Nanobody variants against a Hyphomicrobiales AA1-like domain

The target was an AA1-like domain-containing protein from Hyphomicrobiales.

Target sequence: MKLIASLLASTPLAAMPSLSVHAECRFSPFSFFPDRNDSVRVEVATDTNSFCDNSFREGPGYKFTKISVVSAPPHGIIATLGPMHYAYHALPNFKGTDQYTLKACAVVQGRHGCSTLTYVVTVQ

Starting nanobody, numbered sequentially along the chain: QVQLQESGGGLVQAGGSLRLSCAASGRTSGLLAMGWFRQAPGKEREFVATITWLFPGTYYTDSVKGRFTISRDNAKNTVYLQMNSLKPDDTAVYYCAADDYNAFDLYDDEDYSYWGQGTQVTVSS

In silico complex, binder last:
Amino acid sequence: MKLIASLLASTPLAAMPSLSVHAECRFSPFSFFPDRNDSVRVEVATDTNSFCDNSFREGPGYKFTKISVVSAPPHGIIATLGPMHYAYHALPNFKGTDQYTLKACAVVQGRHGCSTLTYVVTVQ
Amino acid sequence: QVQLQESGGGLVQAGGSLRLSCAASGRTSGLLAMGWFRQAPGKEREFVATITWLFPGTYYTDSVKGRFTISRDNAKNTVYLQMNSLKPDDTAVYYCAADDYNAFDLYDDEDYSYWGQGTQVTVSS
Repeated sequence: MKLIASLLASTPLAAMPSLSVHAECRFSPFSFFPDRNDSVRVEVATDTNSFCDNSFREGPGYKFTKISVVSAPPHGIIATLGPMHYAYHALPNFKGTDQYTLKACAVVQGRHGCSTLTYVVTVQ
Repeated sequence: QVQLQESGGGLVQAGGSLRLSCAASGRTSGLLAMGWFRQAPGKEREFVATITWLFPGTYYTDSVKGRFTISRDNAKNTVYLQMNSLKPDDTAVYYCAADDYNAFDLYDDEDYSYWGQGTQVTVSS
């Protein structure tokens, strides 16, 4: 009976509009293994109005220790915000391809290592 | 290049407030971030807060979140640090810092290219 009242009070279409304006930065799915010192490529789609922030996830026995910028983006800004958070923004009025590379270091089950993550950014 | 001029430091009782200012002059159109670091006697210089130029973003060290607010006056090329609910542990020399490189760690003082001379903040118990 409460579900009927909820359906009458809300519509699915009213919950959807204009949220796409706020979700203009997307990362391809990726995983990486710092304890293997692996290298991965990440694809990012964004525009000049979007702030592309991301955080790595930790777990039991899995702690990030540092992010370093290995290669700066020629057409954007990359900033790190501690050991597991970072943000990218394209320079004003840029459209095209940009790229930056991060080194993410972690302790995984007592083993130290760093992954190299290359972000290829399409700015529309 | 870029010169930074701080003001607003002083002596205040615990629980009080201060507002720091940092005015940037020179070639400011290339600046990407401005922020505050602090150094207490016998301690390493530590990150406090930063604001960026290209996108709305303010960033704080955990110990000041909810008490300190960084803001910017675009017309004056000036950033402010409003410090509320001050504690004796906030006693330090506060430095304004700025950067024009497009790759940096917001929390790492070695990544900021321009520095002010510092202003003393003393919080008495």

All structures and binding outcomes here are computational predictions, and none was measured in an experiment.

The first variant, D105N+D109E in CDR3, left predicted affinity essentially unchanged. D105 had only grazed target T80 and G82, whereas N105 packed against T80 and hydrogen-bonded to it, and binder Y107 gained a hydrogen bond to the target L81 backbone. Position 109 made no lasting contact with either side chain. The added bonds brought no net benefit, so the starting design remained the template, the best design so far and the basis for the next variant.

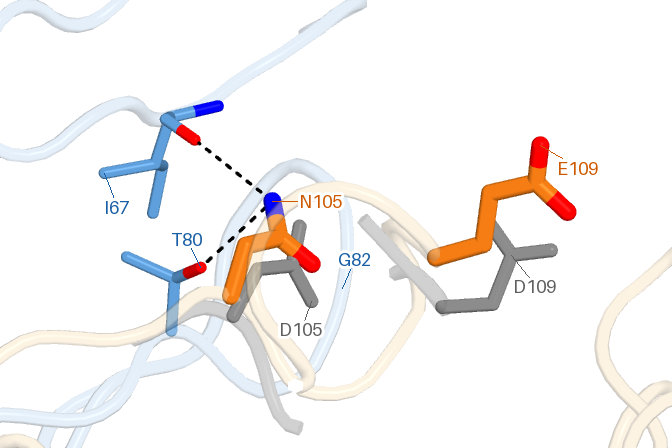
D105N+D109E near target I67, T80 and G82, with old side chains in gray, new ones in orange and target residues in blue. These views use one predicted model apiece and draw its polar contacts as dashes; a bond that most other predictions lack is treated as absent in the text.

G57R+L106V was predicted to bind far more tightly. In CDR2, G57 had made no stable contact, but R57 lay against target F51 and formed a salt bridge with target D53. In CDR3, the smaller V106 lost contact with target A79 while keeping the packing on L81 and the backbone hydrogen bond to T80. Binder D105 also packed on T80 and bonded to the G82 backbone. Arginine, with a long stem to cover an aromatic ring and a positive tip to meet a carboxylate, seemed the likelier source of the gain, though neither substitution was tested alone. Both entered the template.

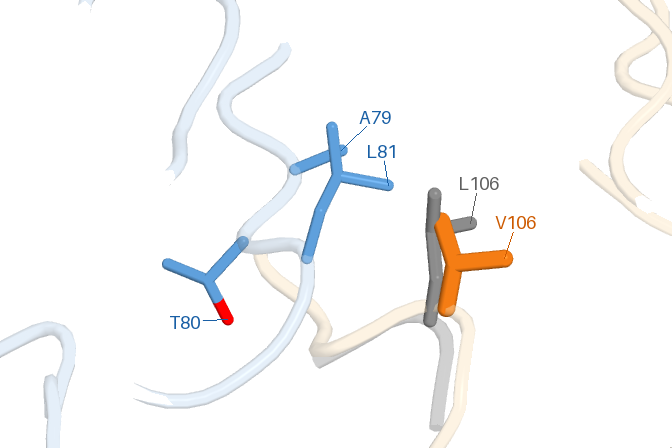
L106V beside target A79, T80 and L81.

With R57K+Y107H, predicted affinity was much lower. K57 preserved both the F51 contact and the D53 salt bridge. In CDR3, Y107 had covered target L81 and G82, but H107 reached only L81, and binder D105 lost its bond to the G82 backbone. The smaller ring may have left this patch poorly covered, although lysine could also have been an imperfect replacement for arginine.

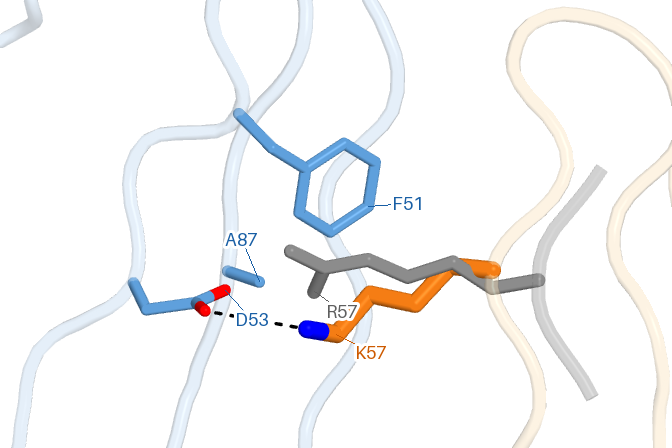
R57K with target F51, D53 and A87.

V106I+Y107L was predicted to weaken binding. I106 added packing on target A79 to the contacts valine had made, while L107 held L81 and lost G82. Glycine leaves the backbone exposed, and a flat aromatic ring may lie against it better than a branched side chain does. The template stayed the same.

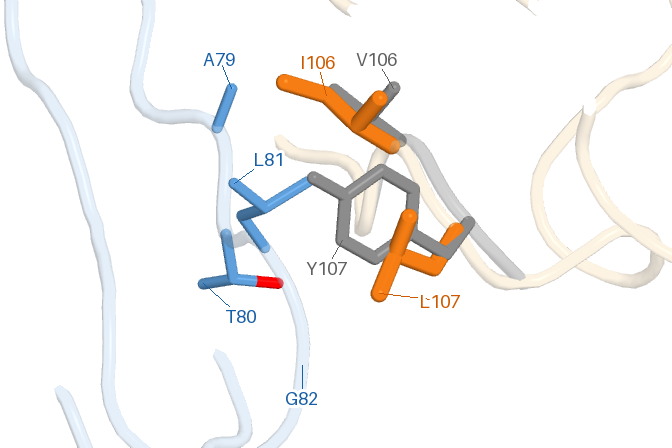
V106I+Y107L alongside target A79, T80, L81 and G82.

Y59D+D105E was predicted to bind far more weakly, and the complex could not be modelled with confidence. In the template, Y59 of CDR2 rested on target L81, while D105 hydrogen-bonded to T80 and the G82 backbone. A short, charged aspartate would be a poor partner for leucine, and the longer glutamate might not fit the same bonds, but these explanations remained conjecture.

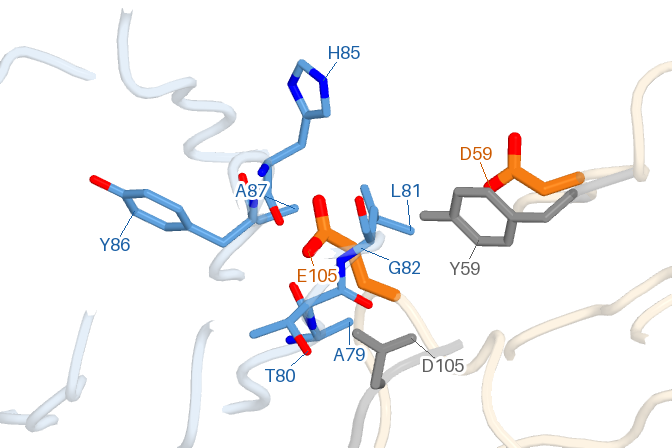
Y59D+D105E laid onto the template's pose, near target A79 to G82 and H85 to A87.

Predicted affinity also fell sharply for Y59H+Y107P, again without a reliable binding pose. This variant replaced both tyrosines that packed on target L81. Histidine offers a smaller, more polar ring, and proline restricts the backbone and could have reshaped CDR3.

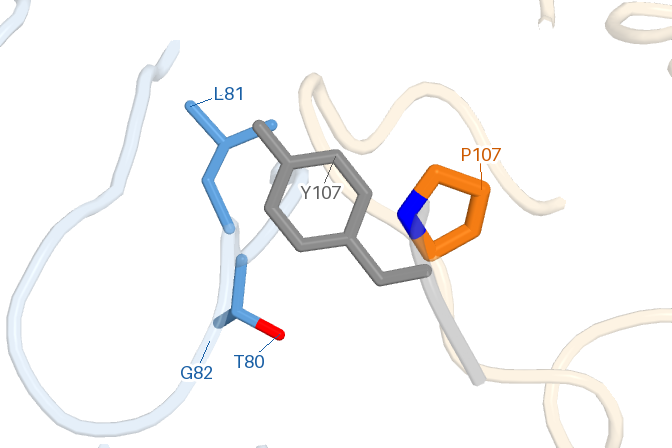
Y107P laid onto the template's pose, beside target T80, L81 and G82.

F55L+Y107R was predicted to weaken binding greatly. In CDR2, L55 retained the phenylalanine's contacts with target F51 and H89 and also touched N49. R107 packed on L81 but not on G82. The loss at G82 echoed the histidine and leucine variants, though giving up an aromatic ring at 55 may have contributed as well.

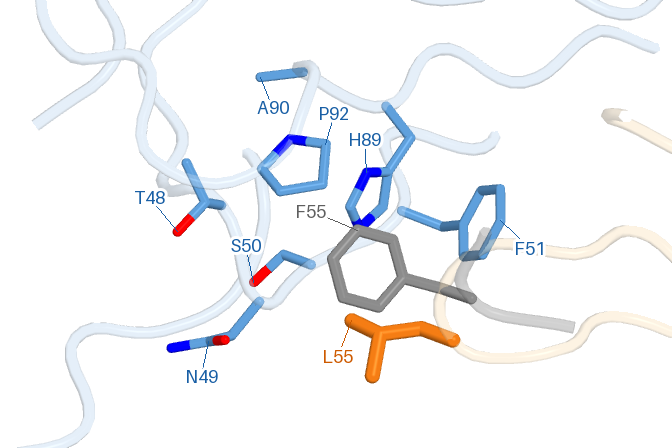
F55L among target T48 to F51, H89, A90 and P92.

The CDR1 variant G30S+L32Y was predicted to bind more tightly. L32 had only brushed target I77 in the template, whereas Y32 packed against it, and position 30 made no persistent contact before or after. Elsewhere, binder F55 gained contact with target L91, and binder D105 lost its bond to the G82 backbone. Better coverage of the hydrophobic I77 by a larger side chain was a plausible explanation, although an indirect effect of serine on the loop was possible. Both substitutions were carried forward.

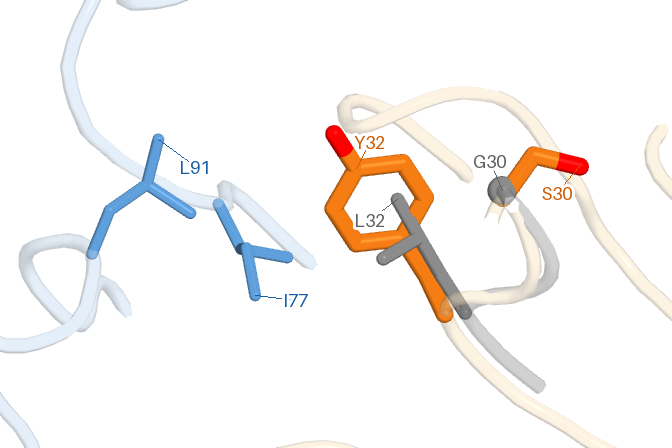
G30S+L32Y with target I77 and L91.

For F55I+R57E, predicted affinity was lower. F55 had spanned target F51, H89, L91 and P92, but I55 touched only H89, with neighboring binder L54 picking up P92. E57 still lay against F51, yet it lost the salt bridge and brought a negative charge near target D53. Both the reduced packing and the charge reversal could have been costly, and the template was kept.

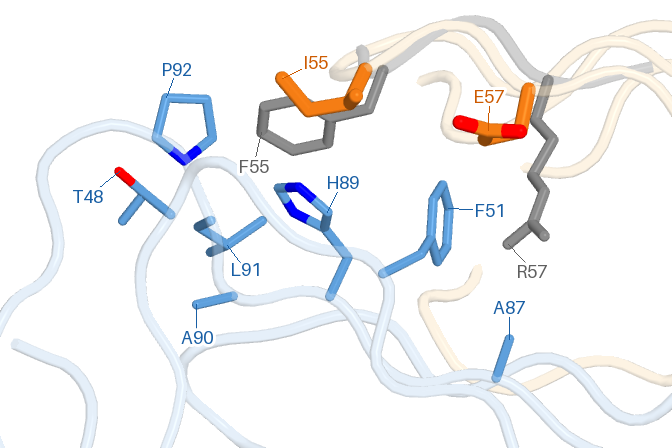
F55I+R57E near target T48, F51, A87 and H89 to P92.

F104H+Y107H was predicted to bind much more weakly and gave no dependable model of the complex. In the template, F104 of CDR3 made backbone hydrogen bonds with target I78 and T80, as a paired strand does, and its ring touched A79. Placing more polar rings both there and over L81 and G82 may have undermined packing along this largely nonpolar stretch.

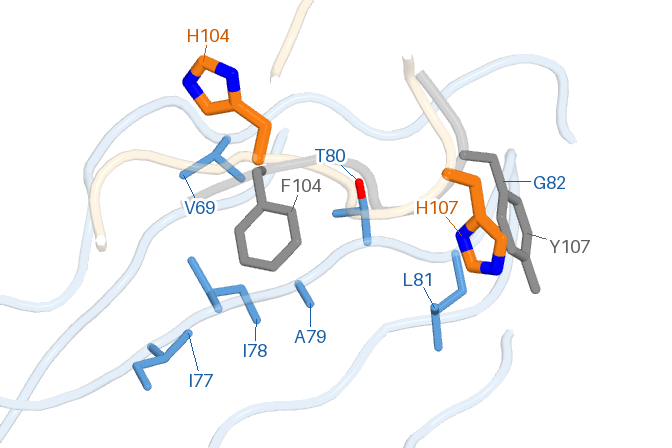
F104H+Y107H laid onto the template's pose, with target V69 and I77 to G82.

Y101W+D105T, both in CDR3, lowered predicted affinity considerably. Y101 had made only marginal contact with target A72, and W101 made no steady contact at all. T105 kept the aspartate's hydrogen bond to target T80. These small differences did not explain so large a loss.

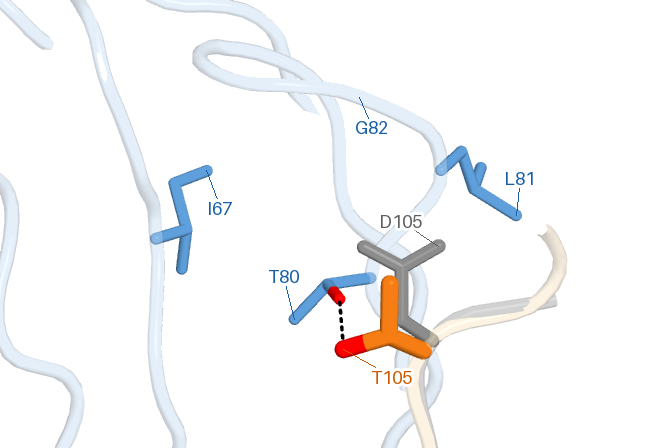
D105T beside target I67, T80, L81 and G82.

T52L+W53L in CDR2 was predicted to strengthen binding. T52 had scarcely reached target F51, whereas L52 packed on its ring. Binder position 53 stayed off the target as either tryptophan or leucine, and binder F55 lost its contact with target L91. Replacing a small polar side chain with a longer hydrophobic one probably suited F51, though the share due to W53L was unknown. The pair became part of the template.

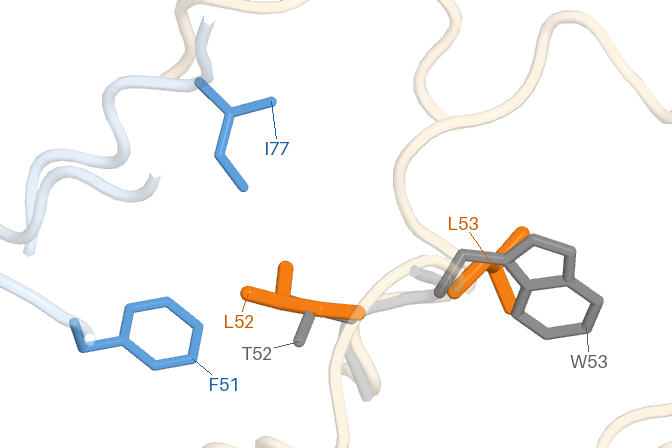
T52L+W53L with target F51 and I77.

F104M+Y107W was predicted to bind more weakly. M104 kept the backbone bonds to target I78 and T80, and W107 covered L81 and G82 as tyrosine had. The contacts offered no clear reason for the decline, but they showed that reaching G82 did not by itself secure a favorable prediction.

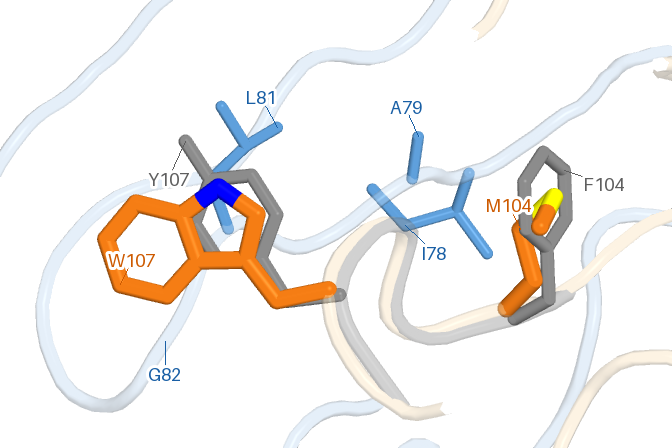
F104M+Y107W against target I78, A79, L81 and G82.

Predicted affinity was far lower with A103M+Y107L. In CDR3, M103 touched target V69 and A72 just as alanine had, while L107 again lost G82. The drop was larger than for the earlier variant containing Y107L, which hinted that methionine was too bulky here, although the template and the accompanying substitution differed.

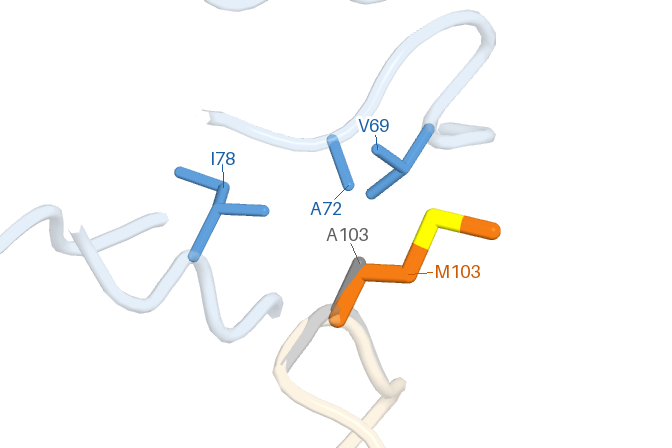
A103M next to target V69, A72 and I78.

Y59W+F104V made little difference to predicted binding. W59 kept target L81 and extended to A79, while V104 preserved the backbone bonds to I78 and T80 and also touched A79. Contact with target A72 passed from binder A103 to binder Y101. In this combination, a larger aromatic at 59 and a smaller hydrophobic residue at 104 appeared to be tolerated, but the template was not replaced.

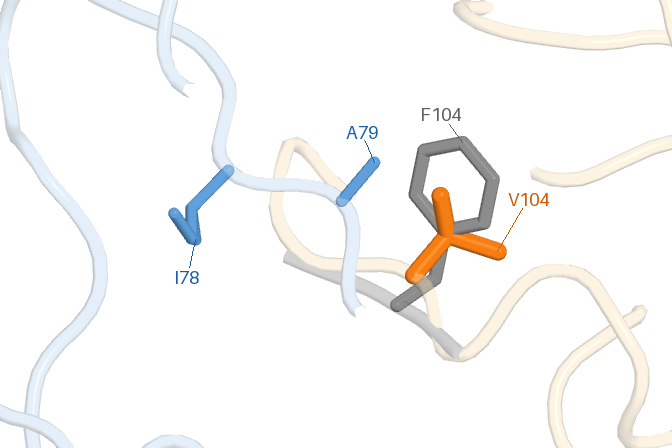
F104V beside target I78 and A79.

Y59L+V106H was predicted to weaken binding severely, and its placement on the target was uncertain. Y59 and V106 had both packed on target L81, with V106 also bonded to the T80 backbone. Leucine may have lacked the reach of an aromatic ring, and histidine may have been too large or polar for the valine's place.

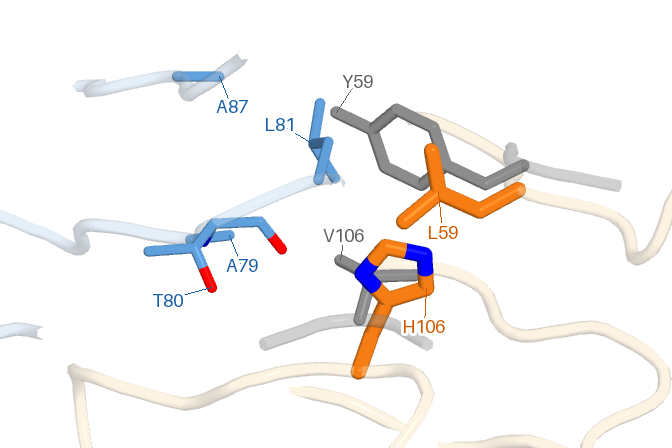
Y59L+V106H laid onto the template's pose, near target A79, T80, L81 and A87.

R57L+Y101M was predicted to bind far more weakly. L57 stayed against target F51 but could not form the salt bridge with D53, and M101 lost the tyrosine's faint contact with A72. Binder D105 gained packing and a hydrogen bond at target T80. The missing salt bridge was the most evident cost, though both variants that replaced Y101 fared badly, so that tyrosine may have helped to shape CDR3.

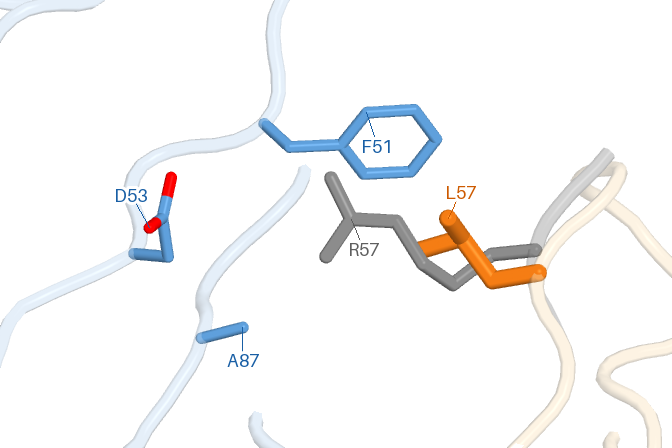
R57L with target F51, D53 and A87.

The best design overall carried G30S+L32Y+T52L+W53L+G57R+L106V. It was predicted to bind far more tightly than the starting nanobody, with a confidently modelled interface.

Final sequence: QVQLQESGGGLVQAGGSLRLSCAASGRTSSLYAMGWFRQAPGKEREFVATILLLFPRTYYTDSVKGRFTISRDNAKNTVYLQMNSLKPDDTAVYYCAADDYNAFDVYDDEDYSYWGQGTQVTVSS

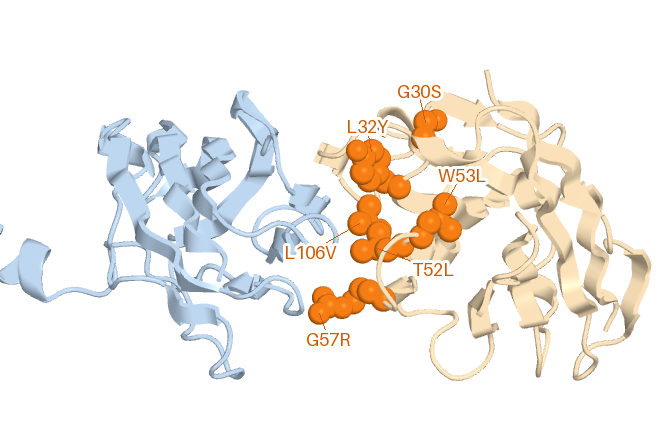
The final complex, with the target in pale blue, the binder in pale orange and the side chains that differ from the start as orange spheres.

The predictions favored a binder whose CDR3 ran along target I78 to T80, held by backbone hydrogen bonds from positions 104 and 106. Binder N102 bonded to the backbone of target P73, G76 and I78 and packed on I77, but was never varied. The preferred side chains were a small alanine at 103 against target V69 and A72, a hydrophobic phenylalanine or possibly valine at 104, and a compact valine at 106. Target L81 was best served by an aromatic tyrosine or possibly tryptophan at 59, together with tyrosine at 107, which also covered G82.

Around target F51, the predictions favored leucine at 52, phenylalanine at 55 reaching to target H89 and P92, and arginine at 57 pairing with target D53. Tyrosine at 32 covered target I77. Variants that replaced F55, R57, Y101 or Y107, enlarged A103, put histidine at 104 or 106, or put aspartate, histidine or leucine at 59 all had lower predicted affinity, and added hydrogen bonding around position 105 brought no evident gain. Because every substitution was tested with a partner, these preferences for individual positions remained inferences.